# Side-chain replacements in a minibinder against a PrcB family protein

The target is a protease complex subunit PrcB family protein from Flavobacteriaceae.

Target sequence: MKNLIYLVLSLFVLTACSNDDNDVIANDVQFTTVGKNTLHGGENIPQSNFVFNNETDWNNFLIQVNAINDVSGTFNETEIDFTAFTVIAVVDEVKTSGSQISIINVMENTNNIQIAKELTIYSTTVISQPFHIIKIPKTNKPIIFN

Starting binder sequence: DDDEELYERLSELEAEVNGQVRALMSTMGSLGRFAKENEGPAAELARKRMKEIQAEILELFDILLEIEAAKQ

Computed backbone of the complex, before any changes:
């Protein structure tokens, strides 16, 4: 409670000079990795960004990622409490090299949440389709992928 | 001369690491298919090994970046 009050007072002082910021309050959001790996590449999942706020859509996504291999068997968790969390998934396109896609920042603004991601390609000769799945505190704000 | 020998040794190491990544990716795929088709303790062991293999691959990726930097 006291830490929140100090944060609000700090933001109040900073916003005293915010001519260019239209009601922008930006905070880093803590997120937890649900799963981060590669798909086989034949699951027929195109490059896509997903936001899951309910169990039905999440379970349908798990069926898709598990079309060839038991990919979700390697996740940290598969049962998500969607009253407390929103799940965000980034799935990149199939590569002919080793790769990783990482969500590197989740920024909560007044009117949205912005997701920053980073793709890394390695000098290997393998088929990969990288993904990163995280959970954040439940939100009704629009999610913007950058 | 010594730079040429170092570059050659780094290239041999890079090829060796690349081969290890390919082998680990292949094993992870086989385990993933096994775990999809089976149940019980053997499938759980396969999932555990897949997690370990993923961590090993990530370490090898970091080594590849170091080798590439050293060859510059």
């Amino acid at each position: 409670m006291k830490n929140l009050i100090y944060l609000v007072l700090s933001l109040f002082v900073l916003t005293a000079c915010s001519n260019d910021d239209n009601d922008v309050i930006a905070n880093d959001v803590q997120f937890t990795t649900v799963g981060k790996n590669t798909l086989h590449g034949g699951e027929n999942i195109p490059q896509s960004n997903f936001v899951f706020n309910n169990e039905t859509d999440w379970n349908n996504f798990l069926i898709q990622v598990n079309a060839i291999n038991d990919v979700s068997g390697t996740f940290n968790e598969t049962e998500i409490d969607f009253t407390a969390f929103t799940v965000i998934a980034v799935v990149d396109e199939v590569k002919t090299s080793g790769s990783q896609i990482s969500i590197i920042n989740v920024m909560e603004n007044t009117n949205n949440i912005q997701i920053a991601k980073e793709l890394t390609i390695y000098s290997t000769t393998v088929i990969s389709q990288p993904f990163h799945i995280i959970k954040i505190p439940k939100t009704n704000k629009p999610i913007i992928f950058n | 001369d010594d730079d040429e020998e170092l570059y050659e040794r780094l290239s041999e190491l890079e090829a060796e690491v690349n081969g290890q990544v390919r082998a680990l990716m292949s094993t992870m795929g086989s385990l993933g298919r096994f775990a999809k088709e089976n149940e019980g303790p053997a499938a759980e062991l396969a999932r555990k090994r897949m997690k370990e293999i993923q961590a090993e691959i990530l370490e090898l990726f970091d080594i590849l970046l170091e080798i590439e930097a050293a060859k510059q």

All structures and binding effects below, however plausible, are computed rather than measured.

## The target loops around Asp70 and Tyr122

The first mutant combines p.Lys36Glu, p.Leu58Tyr and p.Leu64Asn. Binder Lys36 hydrogen-bonds to the backbone of target Asn66 and lies along Ala67 to Asp70, while the leucines at 58 and 64 respectively meet target Gln100 and graze Ser123 and Thr124. Together the replacements greatly weaken predicted binding, and no reliable pose emerges. A glutamate beside target Asp70 may be repelled, though its effect is not isolated.

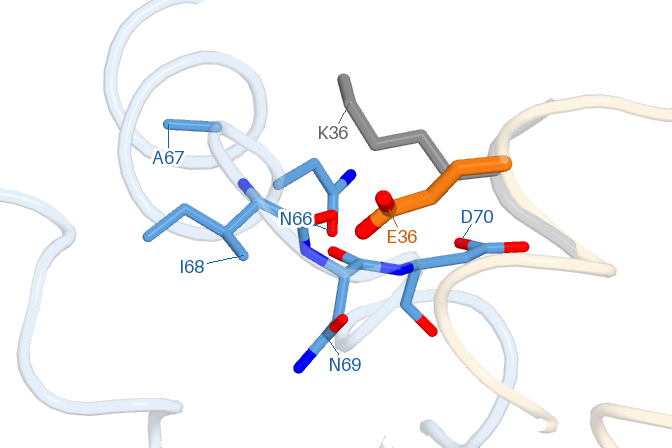
The p.Lys36Glu mutant overlaid on the earlier pose near target Asn66 to Asp70, with the old side chain gray, the new one orange and target residues blue. These views use one predicted model apiece and draw its polar contacts as dashes; the description keeps to bonds found in a majority of the models.

The replacement p.Phe61Leu alters a helix 2 residue resting against target Gly98 and Tyr122. The computed interface is far poorer than that of the working design, with no dependable placement. Leucine probably lacks the broad, flat surface needed to cover this patch.

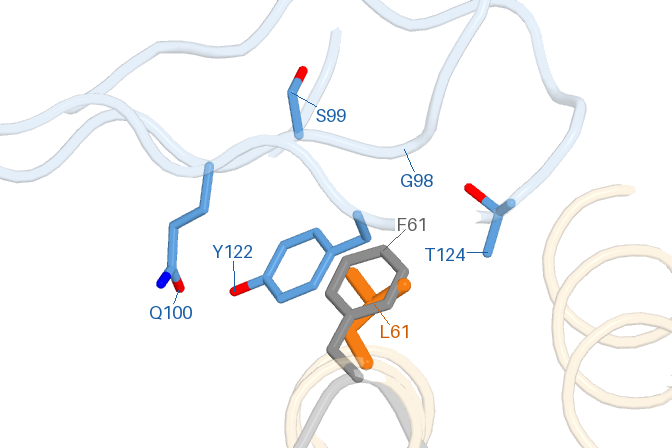
The p.Phe61Leu site with target Gly98, Gln100 and Tyr122.

Next come p.Met25Ser, p.Leu64Asn and p.Glu68Lys. Binder Met25 lies on target Thr38 and Val126, Leu64 is peripheral, and Glu68 has no persistent partner. Modelling indicates that the combination weakens the interface. Asn64 gains hydrogen bonds to target Ser123, but Ser25 scarcely reaches Val126, which also loses binder Arg22. The lost packing may outweigh the polar gains.

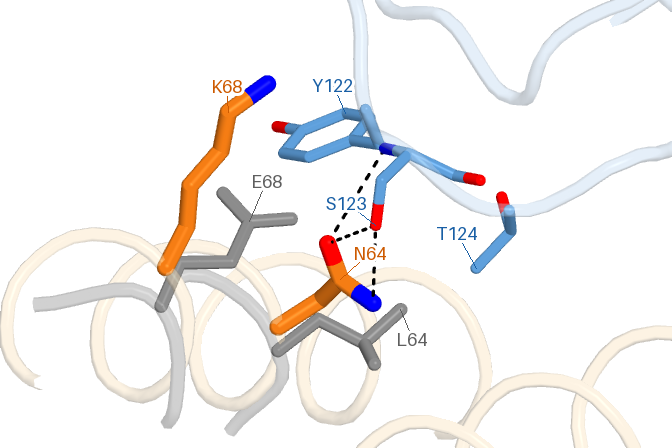
The p.Leu64Asn and p.Glu68Lys replacements with target Tyr122, Ser123 and Thr124.

In p.Gly32Ser, the affected helix 1 glycine shares a backbone hydrogen bond with target Asp70. The replacement is predicted to be strongly affinity-reducing, and the binder's position becomes uncertain. So close an approach between backbones plausibly leaves little room for a side chain.

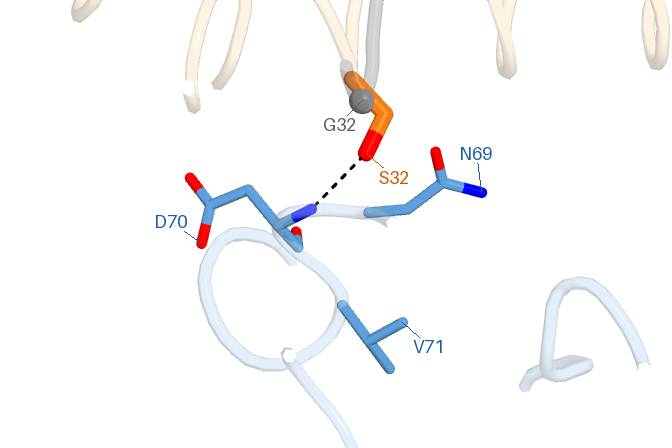
The p.Gly32Ser site with target Asn69, Asp70 and Val71.

One turn along, p.Ala35Leu enlarges a residue that also touches target Asp70. This mutant's predicted engagement fades sharply, leaving no trustworthy pose. Leucine probably crowds an aspartate that the small alanine accommodates.

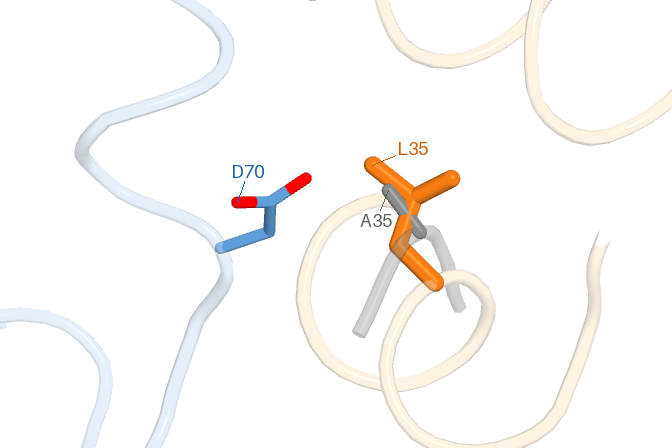
The p.Ala35Leu site with target Asp70.

## The target's Lys36–Thr38 strand and the Thr74 region

Tested alone, p.Leu58Tyr changes the binder's contact with target Gln100. It strengthens predicted binding and enters the working design. Tyrosine keeps that contact and adds a hydrogen bond to the backbone of target Lys36, suggesting that its length and hydroxyl help it bridge the two strands. The first mutant's loss therefore probably stems from its other replacements.

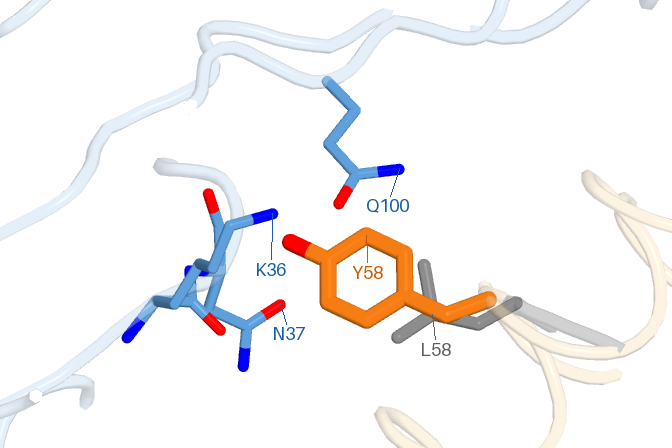
The p.Leu58Tyr site with target Lys36, Asn37 and Gln100.

Another mutant joins p.Met28Lys, p.Gly32Ser and p.Glu56Met. Binder Met28 brushes target Asn37 and Thr38, Gly32 bonds to Asp70, and Glu56 makes no lasting contact. The modelled interface is much worse than the working design's. Lys28 hydrogen-bonds to both target neighbours, and Ser32 still bonds to the Asp70 backbone. However, binder Arg33 loses its backbone bond to target Asn69, and packing on Thr38 and Val126 diminishes. The serine, unfavorable alone, may be displacing helix 1.

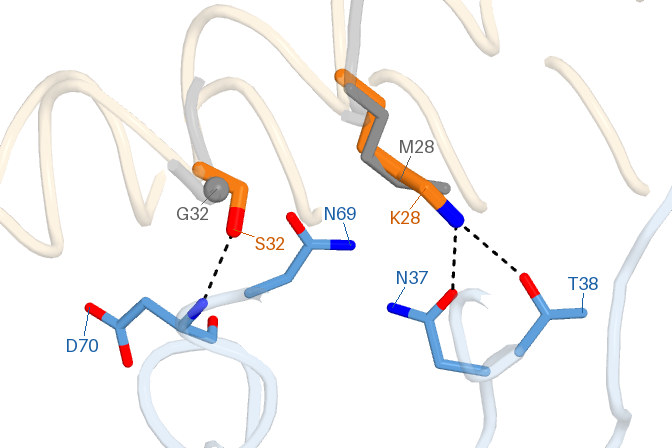
The p.Gly32Ser and p.Met28Lys replacements with target Asn37, Thr38, Asn69 and Asp70.

The combination of p.Asn18Leu, p.Met25Leu and p.Lys51Asn spans both helices. Binder Asn18 touches target Thr124 and bonds to the Thr125 backbone, Met25 covers Thr38 and Val126, and Lys51 lies on Thr74 while bonding to Asn76. The calculation points to a severely weakened interface without a settled pose. Leucine cannot supply the asparagine's side-chain hydrogen bonds, and the other two replacements shorten reach, so any could contribute.

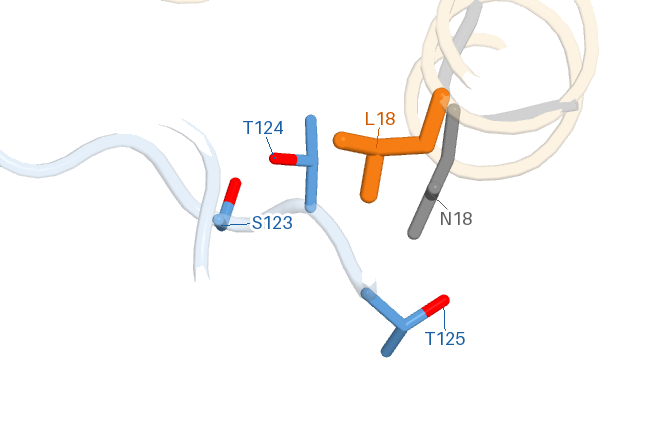
The p.Asn18Leu mutant overlaid on the earlier pose, with target Ser123, Thr124 and Thr125.

The following mutant carries p.Gly32Ser, p.Arg47His and p.Gln54Glu. Binder Gly32 and Arg47 both hold target Asp70, the arginine through a salt bridge, while Gln54 meets target Asn37 and bonds to the Lys36 backbone. The set is expected to be strongly affinity-reducing, and no convincing complex forms. Histidine is unlikely to preserve the salt bridge, but Ser32 alone could explain the result.

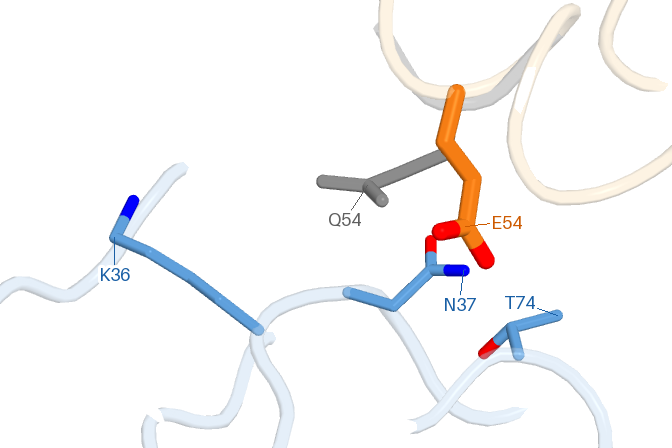
The p.Gln54Glu replacement overlaid on the earlier pose, with target Lys36, Asn37 and Thr74.

With p.Lys51Glu, the charge reverses at the binder residue contacting target Thr74 and Asn76. Engagement is predicted to fall steeply, and the pose is unresolved. Glutamate cannot donate a hydrogen bond as lysine does, and its charge may suit this generally acidic target poorly.

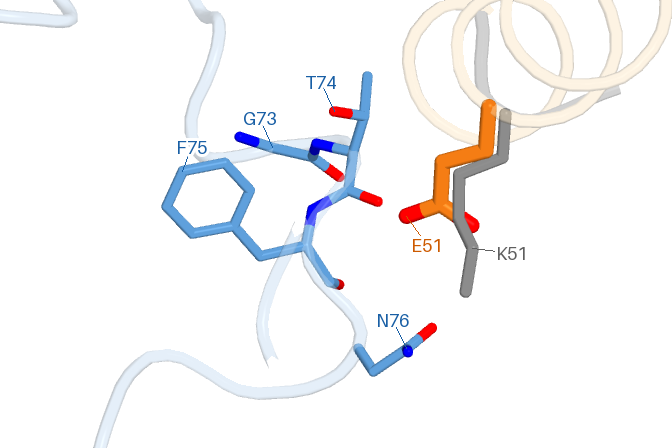
The p.Lys51Glu site with target Gly73 to Asn76.

## Target Thr38, His40 and the Tyr122–Ser128 loop

The replacements p.Met25Tyr, p.Phe34Tyr and p.Arg49Met are made together. Of the original residues, only Met25 consistently touches the target, at Thr38 and Val126. Predicted binding strengthens, and all three are carried forward. Tyr25 extends the packing to target Ser128, and binder Arg22 now rests on target Thr125, while positions 34 and 49 remain without partners. The ring's wider coverage is the likeliest explanation, although no mutant tests it alone.

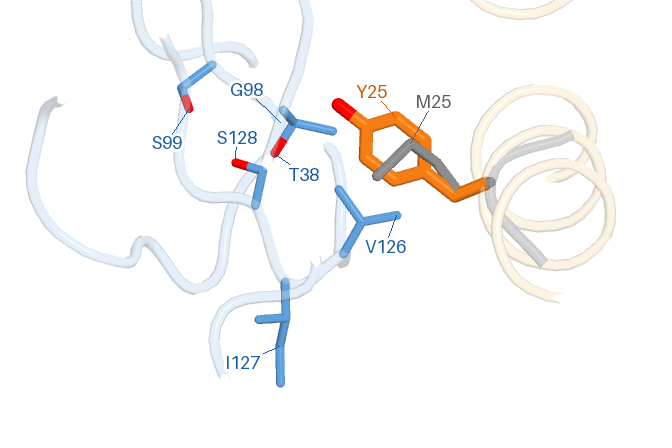
The p.Met25Tyr site with target Thr38, Val126, Ile127 and Ser128.

In p.Gly29Gln, a side chain is added where the binder only skims target Asn69. The computed interface is better than the working design's, and the replacement is retained. Gln29 lies against target His40 and hydrogen-bonds to Asn69, although binder Asn18 loses its bond to the Thr125 backbone. Unlike Gly32, this glycine apparently borders a gap that a long polar residue can fill.

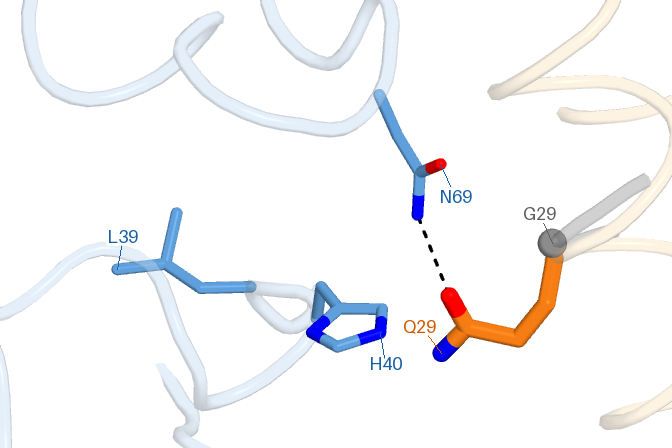
The p.Gly29Gln site with target Leu39, His40 and Asn69.

The replacement p.Leu64Arg concerns a residue in light contact with target Tyr122 to Thr124. Modelling suggests a drastically weakened interface, with no credible pose. Such slight contacts do not explain the loss, though arginine may be too large for the space beside the loop.

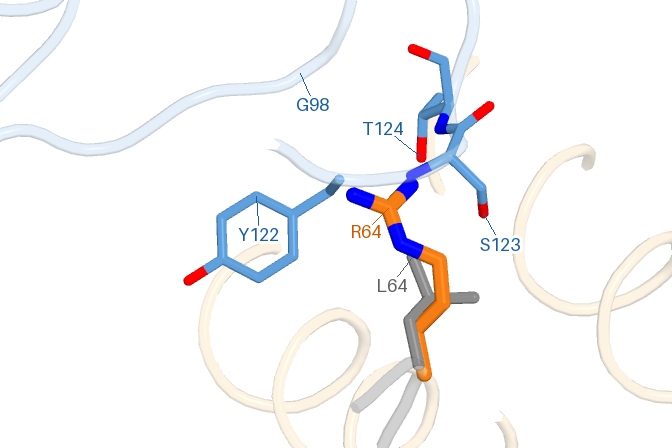
The p.Leu64Arg mutant overlaid on the earlier pose, with target Gly98 and Tyr122 to Thr124.

## The target surface from Asn66 to Asn76, and Gln100

The p.Lys51Asp mutant revisits the binder's link to target Thr74 and Asn76. It is computed to be strongly affinity-reducing. Aspartate only grazes Thr74 and loses the Asn76 bond. Together with the glutamate result, this suggests a need for a long, positively charged hydrogen-bond donor.

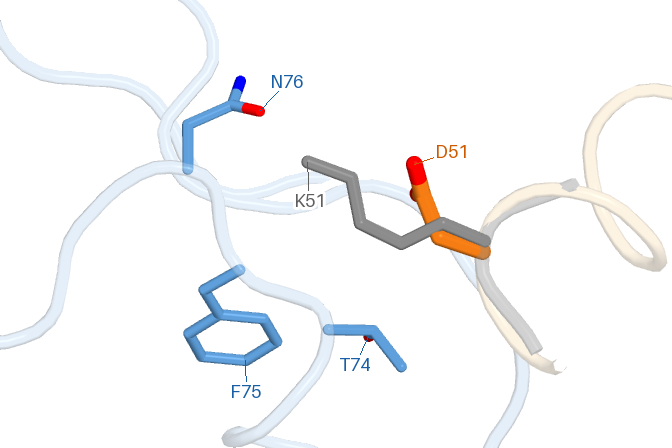
The p.Lys51Asp site with target Thr74, Phe75 and Asn76.

A further mutant unites p.Asn18His, p.Lys36Gln and p.Glu68Gly. Binder Asn18 now bonds to target Ser123 and Thr124, Lys36 runs along target Asn66 to Asp70, and Glu68 has no stable contact. Predicted engagement drops markedly, and the binder cannot be placed with confidence. Losing the lysine's charge, fitting a ring at position 18 or loosening helix 2 with glycine could each be responsible.

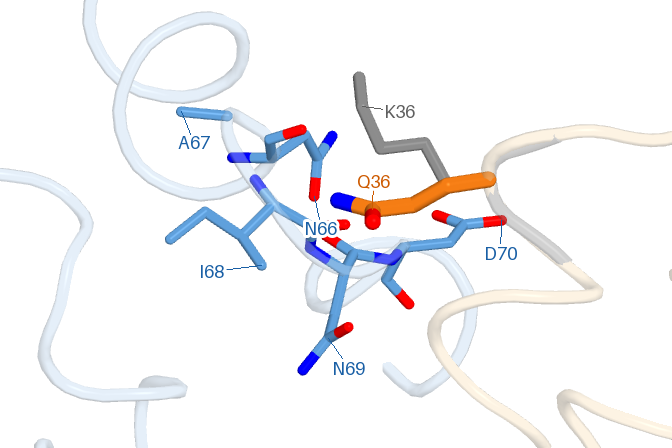
The p.Lys36Gln replacement overlaid on the earlier pose, with target Asn66 to Asp70.

Next, p.Met50Arg, p.Tyr58Phe and p.Glu68Met are combined. Binder Met50 touches target Thr74, Tyr58 now packs against target Lys36 and Gln100, and Glu68 remains unpartnered. The replacements weaken predicted binding. Arg50 and Phe58 keep the same partners, and binder Gln54 gains a hydrogen bond to target Asn37, so the contacts leave the decline unexplained.

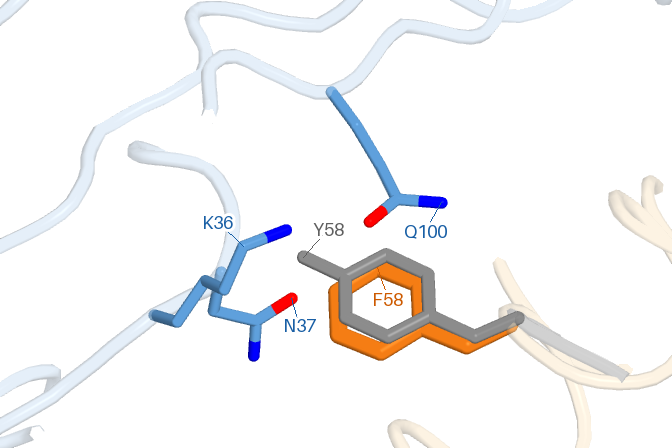
The p.Tyr58Phe site with target Lys36, Asn37 and Gln100.

The replacement p.Tyr58Thr removes the ring lying against target Lys36 and Gln100. The predicted interface is about equal to that of the working design, which keeps its tyrosine. Thr58 hydrogen-bonds to target Gln100, while binder Phe61 gains contact with Gln100 and Gln54 bonds to the target Lys36 backbone. These and other small shifts may offset the lost ring.

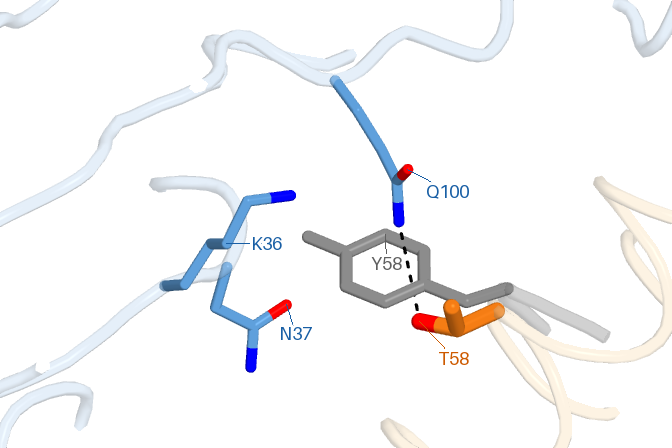
The p.Tyr58Thr site with target Lys36, Asn37 and Gln100.

## The interface as a whole

The best design carries p.Met25Tyr, p.Gly29Gln, p.Phe34Tyr, p.Arg49Met and p.Leu58Tyr. It has a confidently modelled interface and is predicted to bind far better than the starting sequence.

Final binder sequence: DDDEELYERLSELEAEVNGQVRALYSTMQSLGRYAKENEGPAAELARKMMKEIQAEIYELFDILLEIEAAKQ

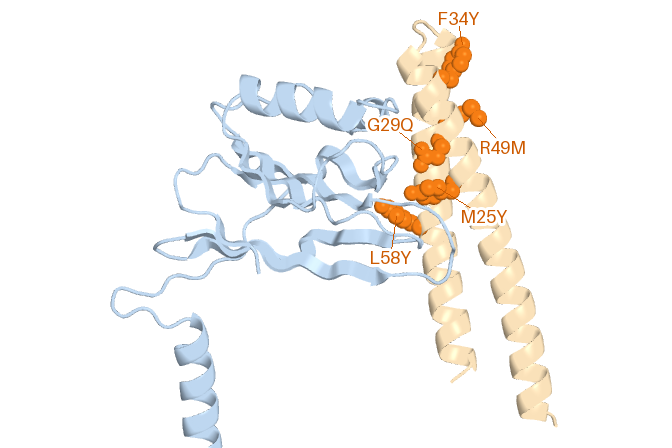
The final complex, with the target pale blue, the binder pale orange and side chains that differ from the start as orange spheres.

Around target Asp70, the predictions favor a close fit, with glycine at binder position 32 and alanine at 35. Binder Lys36 and Arg47 supply positive charge nearby, although neither is tested alone. Position 51 favors lysine reaching target Thr74 and Asn76, and position 29 favors glutamine spanning target His40 and Asn69.

Aromatic residues appear suited to binder position 25, over target Thr38, Val126 and Ser128, and position 61, over target Gly98 and Tyr122. Position 58 does comparably with tyrosine or threonine, hinting that a hydroxyl near target Gln100 is useful. Binder Glu14 and Asn18 complete the modelled interface with hydrogen bonds to the target's Ser123 loop.

The predictions disfavor added bulk at binder positions 32 and 35, acidic residues at 51, leucine at 61 and arginine at 64. New hydrogen bonds appear to be poor compensation when established packing is lost.